The target is a DUF5753 domain-containing protein from Streptomyces, and the sequence used here may cover just one domain of it. Its binding site spans a group of strands and the helices beside them, mixing hydrophobic side chains with charged ones.

Target sequence: MFEVGVIPGLLQTPEYARVIEDGNVRRGTLSPEQARERVEFLVQRQASLVRRVAPMVIVVLDESCIRRPIGKPAVMDAQLARLVEFADQPNTTLQVAPYAIGERRPFNRLVNLLTLSDRSVVSYVESETHGRLDRELTSVLPLVRAYHQLQTEALSQADSVAMIQQVRKGTS

The starting design is a 64-residue minibinder: LSRRVRRAAYRLLALFEGSHIRRKDAEFSYEQDGDRYTVRLYNPVEDRTVYINMSAADVDLFNR

This is the structural model for those sequences.
């Protein structure tokens, strides 16, 4: 099964991102130069998103995102530490969707929602064959409703941070 | 118009990490239905397509 459980790029450390892209180099889908460029673009996009994104950033991670080992233990530990730092910021919310949700999970694929400074919402939905970016309200509102349902089933921010810290202890 | 549509599409896509498509690496096309645009960006290196739905108002907004 190929991963939906990779930490979102907004939250990736450069070291975590490099391990992902090095895997693509080993599989022959990228050159080493292309892999470097993608990590550099990631860092630049993270900086740009801080300037453009509305003041509230809400993230829900599947439990697999924090449990799947990527790179050496130190790489994964640093990545999990960054998630905890993100959760501590005043304009952010971080939750983990535990495996126990089972079939009540409304999404079976990656869905990203961003609220812009003009309060409009942009959706990005990833499938196996393509991505789809949409701003139309009739397309976005059902995703917003499903995202709210996911938040009610997910762990609280406090419990999510506690789970992440327990995973960190188990990875050393 | 084509340049404005392309610029708006790339500015919208830049909000997300999910695609690493650069302008010189991607095949760009779009279709218009009324005041709505569907942009297609195909990256032959990754064999991956991104679709971007925009209104005419979106095109104007992301060209300011």
């Amino acid at each position: 099964m190929f991963e939906v459980g990779v930490i979102p790029g907004l939250l990736q450390t450069p070291e975590y991102a490099r391990v992902i892209e090095d895997g693509n180099v080993r599989r022959g889908t990228l050159s080493p130069e292309q892999a470097r460029e993608r990590v550099e673009f990631l860092v630049q996009r993270q900086a740009s998103l801080v300037r453009r994104v509305a003041p509230m950033v809400i993230v829900v991670l599947d439990e697999s995102c924090i449990r799947r080992p990527i790179g050496k233990p130190a790489v994964m530990d640093a990545q999990l530490a960054r998630l905890v730092e993100f959760a501590d910021q005043p304009n952010t919310t971080l939750q983990v969707a535990p495996y126990a949700i089972g079939e009540r999970r409304p999404f079976n694929r990656l869905v990203n929602l961003l609220t812009l400074s003009d309060r409009s919402v942009v959706s990005y939905v990833e499938s196996e064959t393509h991505g789809r970016l949409d701003r139309e309200l009739t397309s976005v509102l059902p995703l917003v409703r499903a995202y709210h349902q996911l938040q009610t089933e997910a762990l609280s921010q406090a419990d999510s941070v506690a789970m992440i810290q327990q995973v960190r202890k188990g990875t050393s | 118009l084509s340049r404005r549509v392309r610029r708006a599409a790339y500015r919208l896509l830049a909000l997300f990490e999910g695609s690493h498509i650069r302008r010189k690496d991607a095949e760009f096309s779009y279709e218009q239905d009324g005041d709505r645009y569907t942009v297609r960006l195909y990256n032959p290196v990754e064999d991956r397509t991104v679709y971007i739905n925009m209104s005419a108002a979106d095109v104007d907004l992301f060209n300011r």

All structures and binding effects here are predicted by computation, and none has been measured.

The binder's third strand pairs with the target's backbone at Gly131 and Leu133, while its first helix and the following loop lie between the target's strands and the helix bearing Arg45. Each variant adds mutations to the template, the best binder so far.

We begin with Arg48Pro and Phe62Ser. Arg48, in the third strand, forms a salt bridge with target Glu126 and hydrogen bonds to the nearby backbone; Phe62, in the second helix, rests against target Arg135. In the model, the pair seems to diminish affinity. Pro48 still touches Glu126 but cannot supply those polar bonds, and Ser62 finds no steady partner. Either loss could be responsible, and the starting design remains the template.

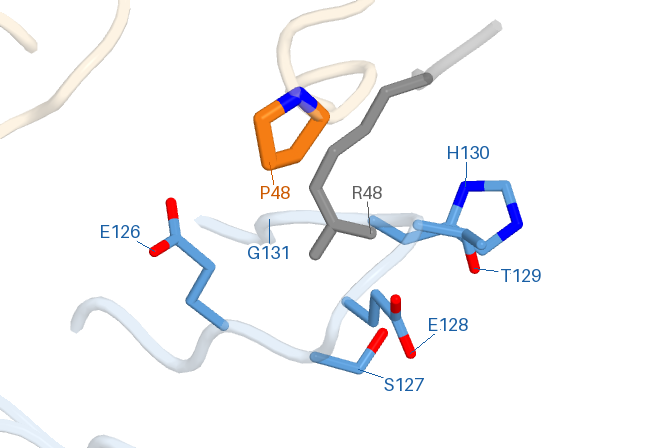
Arg48Pro beside target Glu126 through Gly131, with the old side chain in gray, the new one in orange and target residues in blue. In every panel, a dashed line is a polar contact in that particular model; the description keeps to bonds found in a majority of the models.

Ser19His and Val45Ala alter loop residues that only graze target Tyr124 and Gln34, respectively. According to the prediction, this variant binds better than the template, and it takes over that role. His19 settles against Tyr124, while Ala45 stays peripheral. Contact between the two rings is a plausible reason, though neither mutation is tested alone.

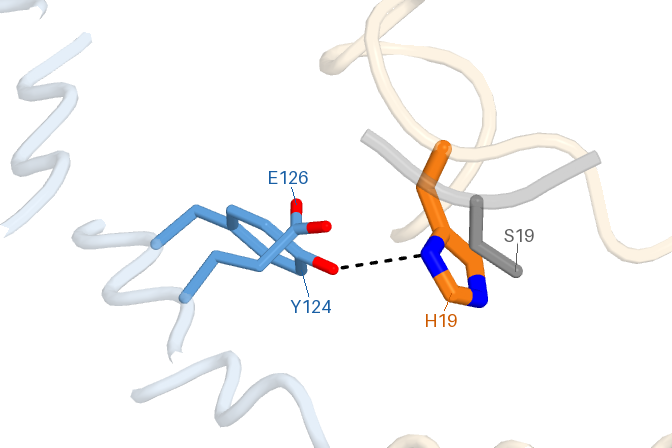
Ser19His with target Tyr124 and Glu126.

Next come Leu15Glu and Asp58Ala. Leu15, in the first helix, lightly touches target Arg45, Leu114 and Leu116; Asp58, in the second, makes a salt bridge to target Arg135. The combination is predicted to be highly unfavorable for binding and is dropped. The binder can no longer be placed reliably, so its new contacts are unknown. Putting a charge beside leucines while removing a salt bridge may be costly on both fronts.

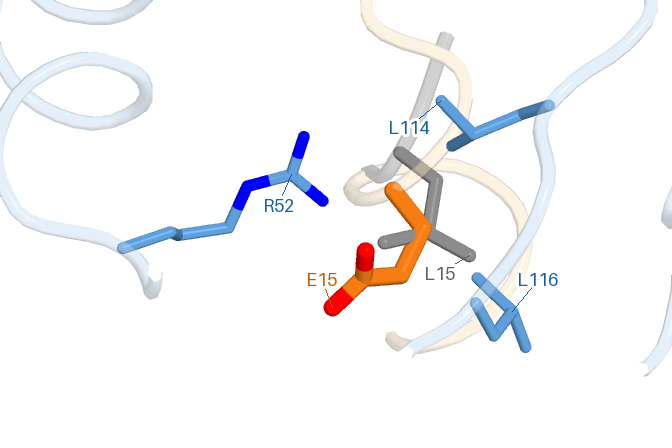
Leu15Glu, overlaid on the template's pose, with target Arg52, Leu114 and Leu116.

Glu46Tyr replaces a loop residue that pairs with target Arg38, and Asn53Gln lengthens a third-strand side chain that hydrogen bonds to target Asp134. Introducing both decreases predicted affinity, so the template stands. Tyr46 touches the target's Thr29, Leu30 and Arg38 without a salt bridge, and Gln53 moves its side-chain bond to target Arg132, which binder Tyr51 stops touching. The new contacts apparently do not repay those surrendered.

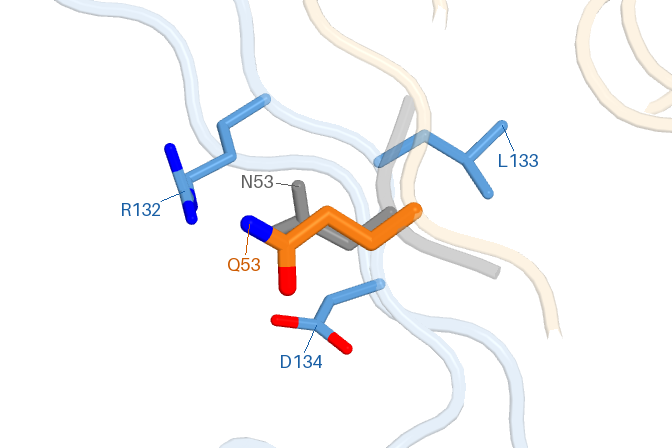
Asn53Gln with target Arg132, Leu133 and Asp134.

Glu17Thr comes with Val50Ala. Glu17, in the loop after the first helix, touches target Gly9 and Arg45, while Val50, in the third strand, brushes target Tyr124 and Gly131. These mutations seem to diminish modelled affinity sharply, and neither is kept. Thr17 makes a backbone hydrogen bond to Arg45 but loses the earlier packing, and Ala50 no longer reaches Tyr124. Binder Arg11 also ends up near target Arg52, so repulsion may compound a looser fit.

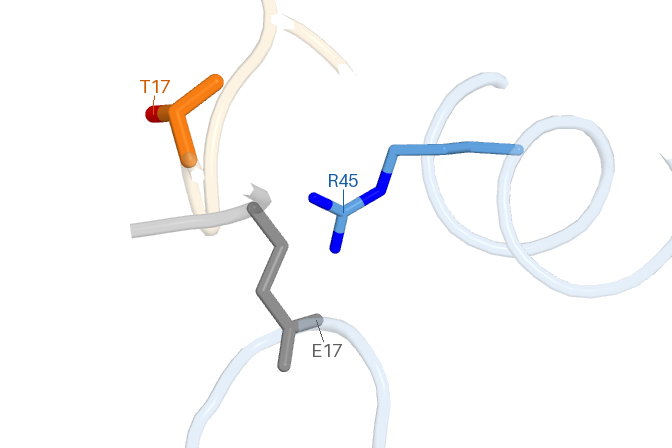
Glu17Thr beside target Arg45, with the template overlaid on the variant's pose.

Phe16Leu and Arg48Asn both shrink side chains. The loop residue Phe16 lies across the target's strands, touching Asn112, Leu114, Val122, Ser123, Tyr124 and Leu133, and Arg48 pairs with target Glu126. This variant is predicted to bind worse than the template and is set aside. Leu16 reaches only Tyr124 and Leu133, and Asn48 has no lasting contact. Leucine preserves hydrophobic character, but probably cannot cover this surface as a broad ring does.

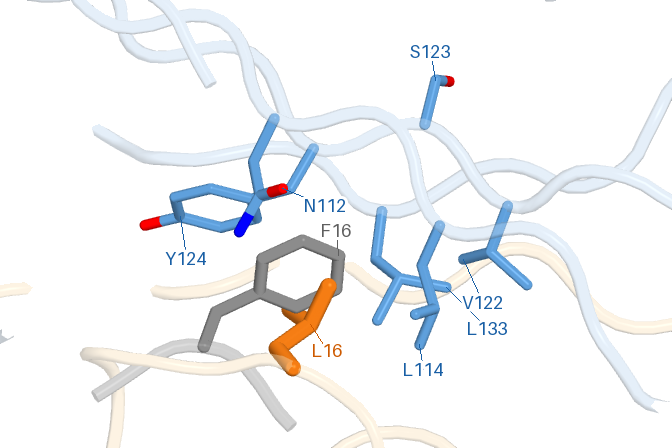
Phe16Leu among target Asn112, Leu114, Val122, Tyr124 and Leu133.

Glu17Pro and Asn53Ile revisit the glutamate beside target Gly9 and Arg45 and the asparagine bonded to target Asp134. Together they are computed to be favorable for binding, and both enter the template. Pro17 nestles against the target's Leu10, Arg45 and Gln46. Ile53 lies along target Arg132, Asp134 and Glu136, with backbone bonds to Leu133 and Arg135. Proline may steady the loop, and isoleucine generally suits strands, but this variant cannot separate their effects.

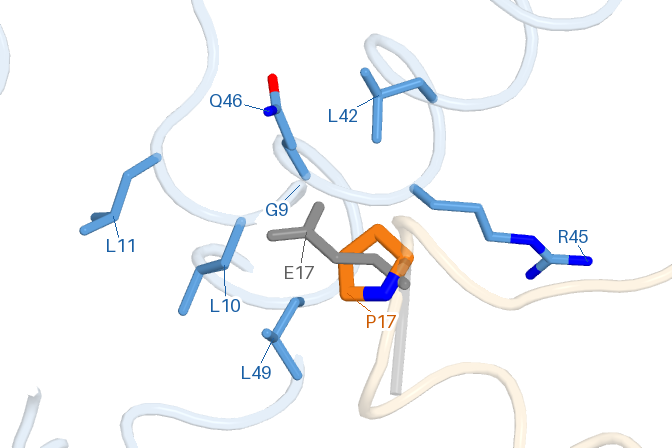
Glu17Pro with target residues including Gly9, Leu10, Arg45 and Gln46.

Phe16Val and His20Gln share a loop, where Phe16 covers the target's strands and His20 touches target Phe41. Introducing them lowers the binder's expected affinity, leaving the template in place. Gln20 reaches both Phe41 and Arg45 on the target, but Val16 loses target Asn112 and Val122, and binder Ala14 and Pro17 lose Arg45. A smaller residue at position 16 may unsettle the surrounding loop.

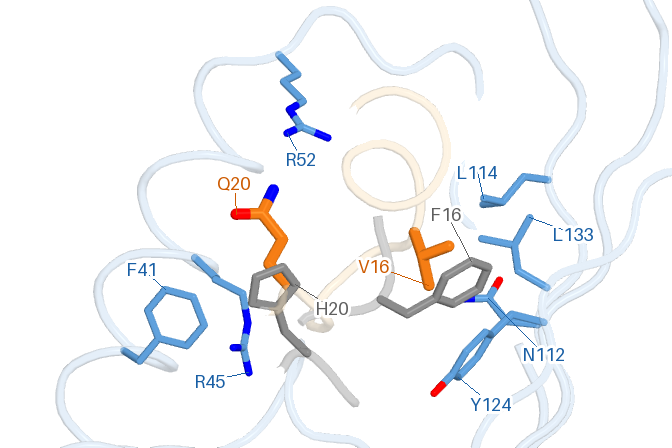
Phe16Val and His20Gln with target Phe41, Arg45, Asn112, Leu114, Tyr124 and Leu133.

Asp47Thr changes a third-strand residue with no regular partner, and Leu61Asn changes a second-helix residue that skims target Asp118 and Arg135. The pair seems to leave predicted affinity about intact and is not adopted. Neither new side chain engages the target consistently, suggesting that these positions contribute little.

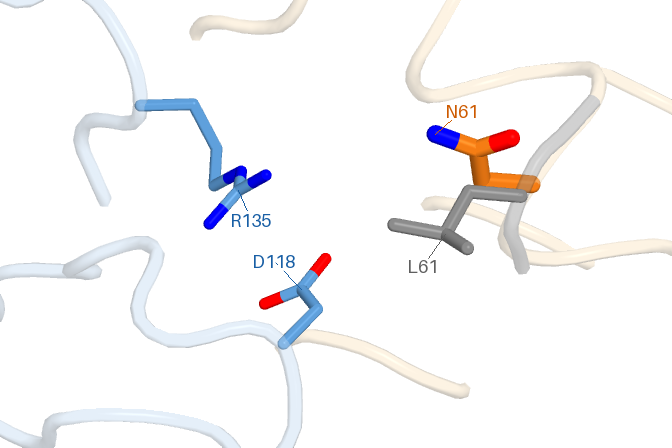
Leu61Asn with target Asp118 and Arg135.

Leu12Ile and Leu13Ile sit in the first helix, where both leucines touch target Leu133 and Leu12 also meets target Arg135. According to the prediction, this variant binds far worse than the template, so the leucines stay. The contacts do not explain so large a drop: the isoleucines keep those partners and Ile12 adds target Val122, although binder Ala14 loses target Arg45. Isoleucine branches close to the backbone, and two in a row may strain the helix.

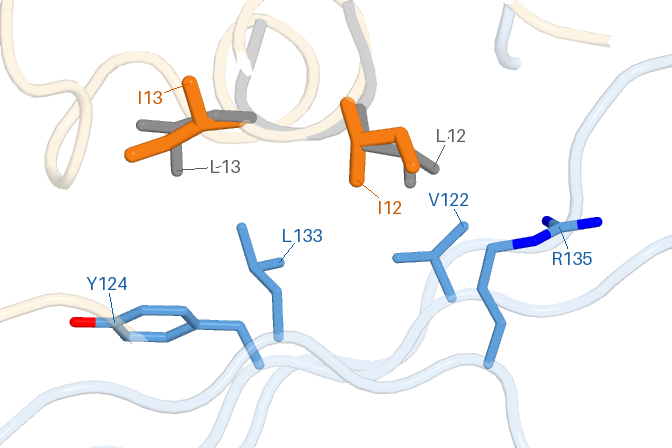
Leu12Ile and Leu13Ile with target Val122, Tyr124, Leu133 and Arg135.

Phe16Leu returns, now with Arg48Leu. In the template, Phe16 spans the target's strands, and Arg48 bonds to target Tyr124 and Glu126. The pairing is unfavorable for binding in the model and is discarded. Leu16 again holds only Tyr124 and Leu133, while Leu48 rests on target Glu126, Thr129 and His130. That packing apparently cannot make up for losing both the ring and the salt bridge.

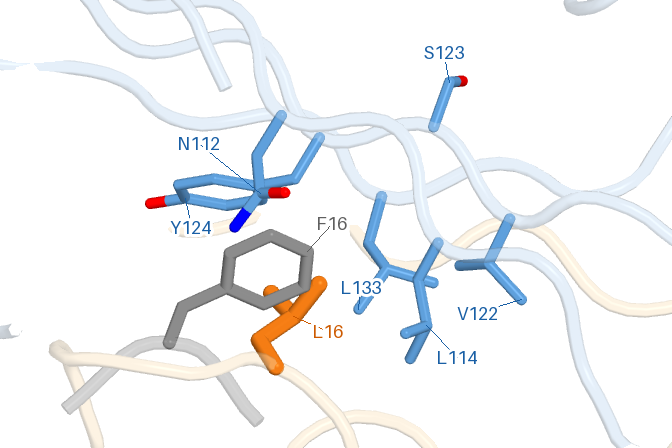
Phe16Leu with target Asn112, Leu114, Val122, Ser123, Tyr124 and Leu133.

His20Gln is now combined with Glu46Leu. His20 touches target Phe41, and Glu46 touches target Leu30 while pairing with Arg38. Introducing these mutations increases predicted affinity, and the variant becomes the template. Gln20 keeps Phe41 and adds target Arg45; Leu46 keeps Leu30 and gives up the salt bridge. The gain could come from the added contact or a better hydrophobic match to Leu30. It also hints that Phe16Val was the liability when paired with His20Gln earlier.

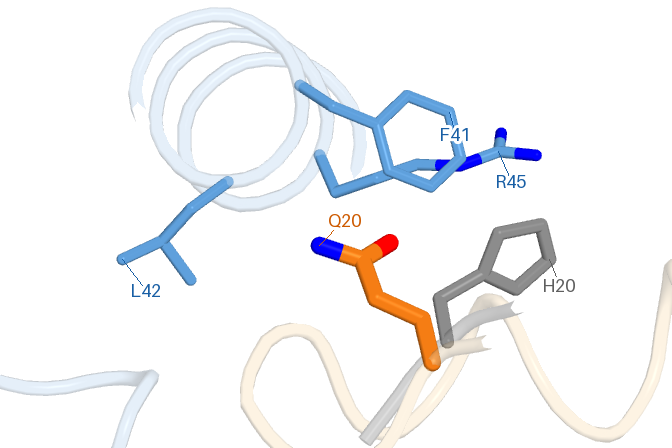
His20Gln with target Phe41, Leu42 and Arg45.

Ala45Ser and Val50Tyr enlarge a loop residue just within reach of target Thr29 and a strand residue now resting on target Gly131. They seem to diminish computed affinity greatly and are not carried forward. Ser45 remains marginal, while Tyr50 trades Gly131 for target Tyr124. Binder Leu12, Ala14 and Pro17 also lose contacts, so the bulky ring may be shifting how the binder sits.

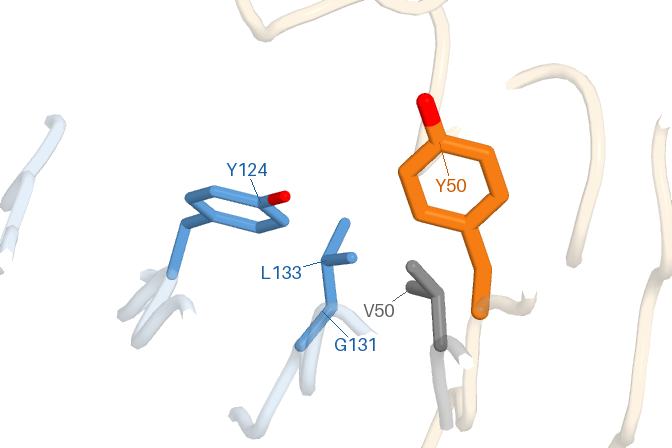
Val50Tyr with target Tyr124, Gly131 and Leu133.

Phe16Thr and Arg48His replace the ring on the target's strands and the arginine bonded to target Tyr124 and Glu126. The prediction has this variant binding worse than the template, which is retained. Thr16 makes a backbone bond to target Arg45, but keeps only Leu133 of the ring's partners. His48 hydrogen bonds to Glu126 without a salt bridge. Lost coverage and weaker charge pairing probably both matter.

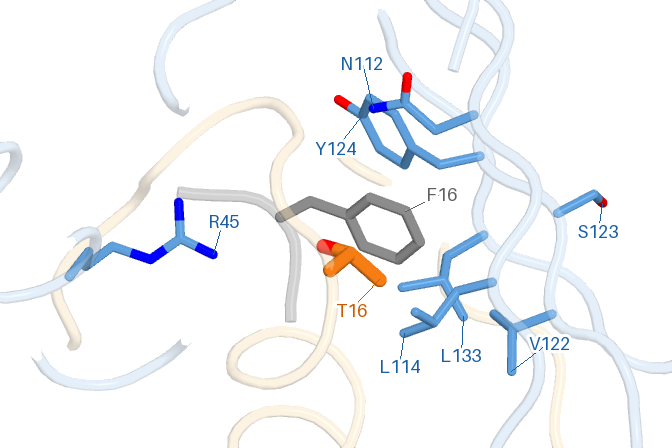
Phe16Thr with target Arg45, Asn112, Leu114, Val122, Tyr124 and Leu133.

Leu12Lys and Phe16His change two residues that meet over target Leu133, with Leu12 extending to Arg135 and Phe16 across the adjoining strands. The pair is predicted to be strongly unfavorable for binding and is rejected. No trustworthy bound arrangement emerges, so there are no new contacts to inspect. A charge and a polar ring are likely poor matches for this largely hydrophobic patch.

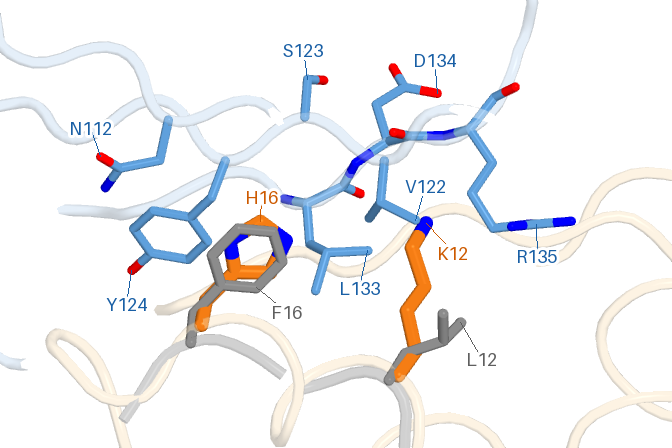
Leu12Lys and Phe16His, overlaid on the template's pose, with target Asn112, Val122, Tyr124, Leu133 and Arg135.

Leu1Asn alters the binder's first residue, which has no stable target contact, and Ile53Asn reverts the residue lying along target Arg132, Asp134 and Glu136. Introducing both leaves predicted affinity essentially unchanged, and the template stays. Asn53 regains its hydrogen bond to Asp134 and keeps the backbone bond to target Leu133. Either residue seems acceptable here, which suggests, without proving, that Pro17 drove the gain when it arrived with Ile53.

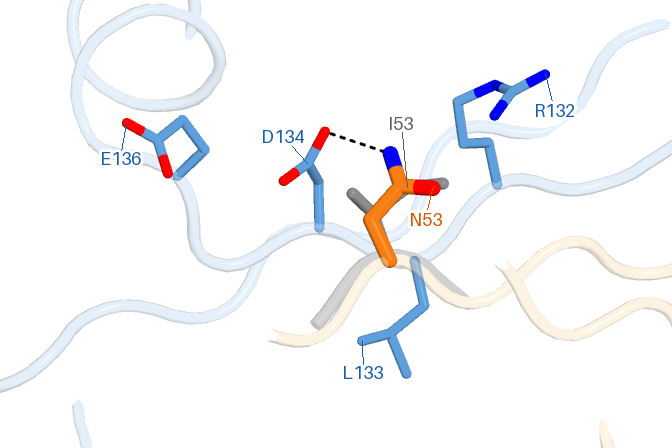
Ile53Asn with target Arg132, Leu133, Asp134 and Glu136.

The best design overall carries Glu17Pro, Ser19His, His20Gln, Val45Ala, Glu46Leu and Asn53Ile. It is predicted to bind far better than the starting design, and its interface is modelled with confidence.

Final sequence: LSRRVRRAAYRLLALFPGHQIRRKDAEFSYEQDGDRYTVRLYNPALDRTVYIIMSAADVDLFNR

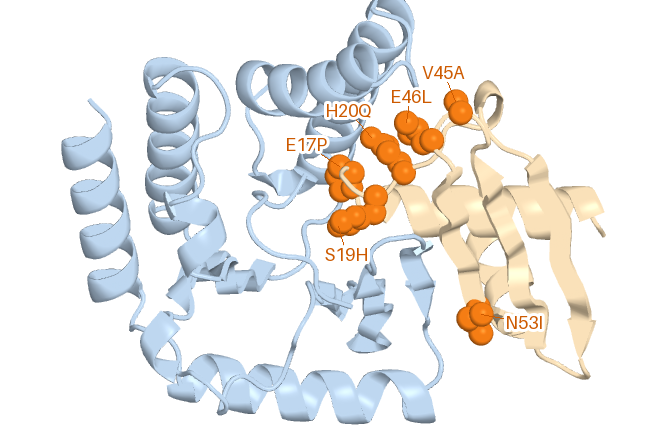
The final complex, with the target in pale blue, the binder in pale orange and side chains that differ from the start as orange spheres.

The predictions favor a binder that pairs its third strand with the target's backbone at Gly131 and Leu133 and covers the neighboring hydrophobic patch with Leu12 and the broad ring of Phe16. Around that center, the best design keeps salt bridges from binder Arg48 to target Glu126 and from binder Asp58 to target Arg135. In the loops, the favored combination puts Pro17 and Gln20 against the helix bearing target Arg45, His19 on target Tyr124 and Leu46 on target Leu30. Binder position 53 appears to accept isoleucine or asparagine, and positions 1, 47 and 61 look tolerant.

Because the mutations came in pairs, the cautions are inferences too. The predictions favor avoiding smaller or polar replacements for Phe16, the loss of Arg48, charges at binder positions 12 and 15, and adjacent isoleucines at 12 and 13. At position 50, they favor a medium-sized valine, since variants with either alanine or tyrosine there are predicted to bind far worse.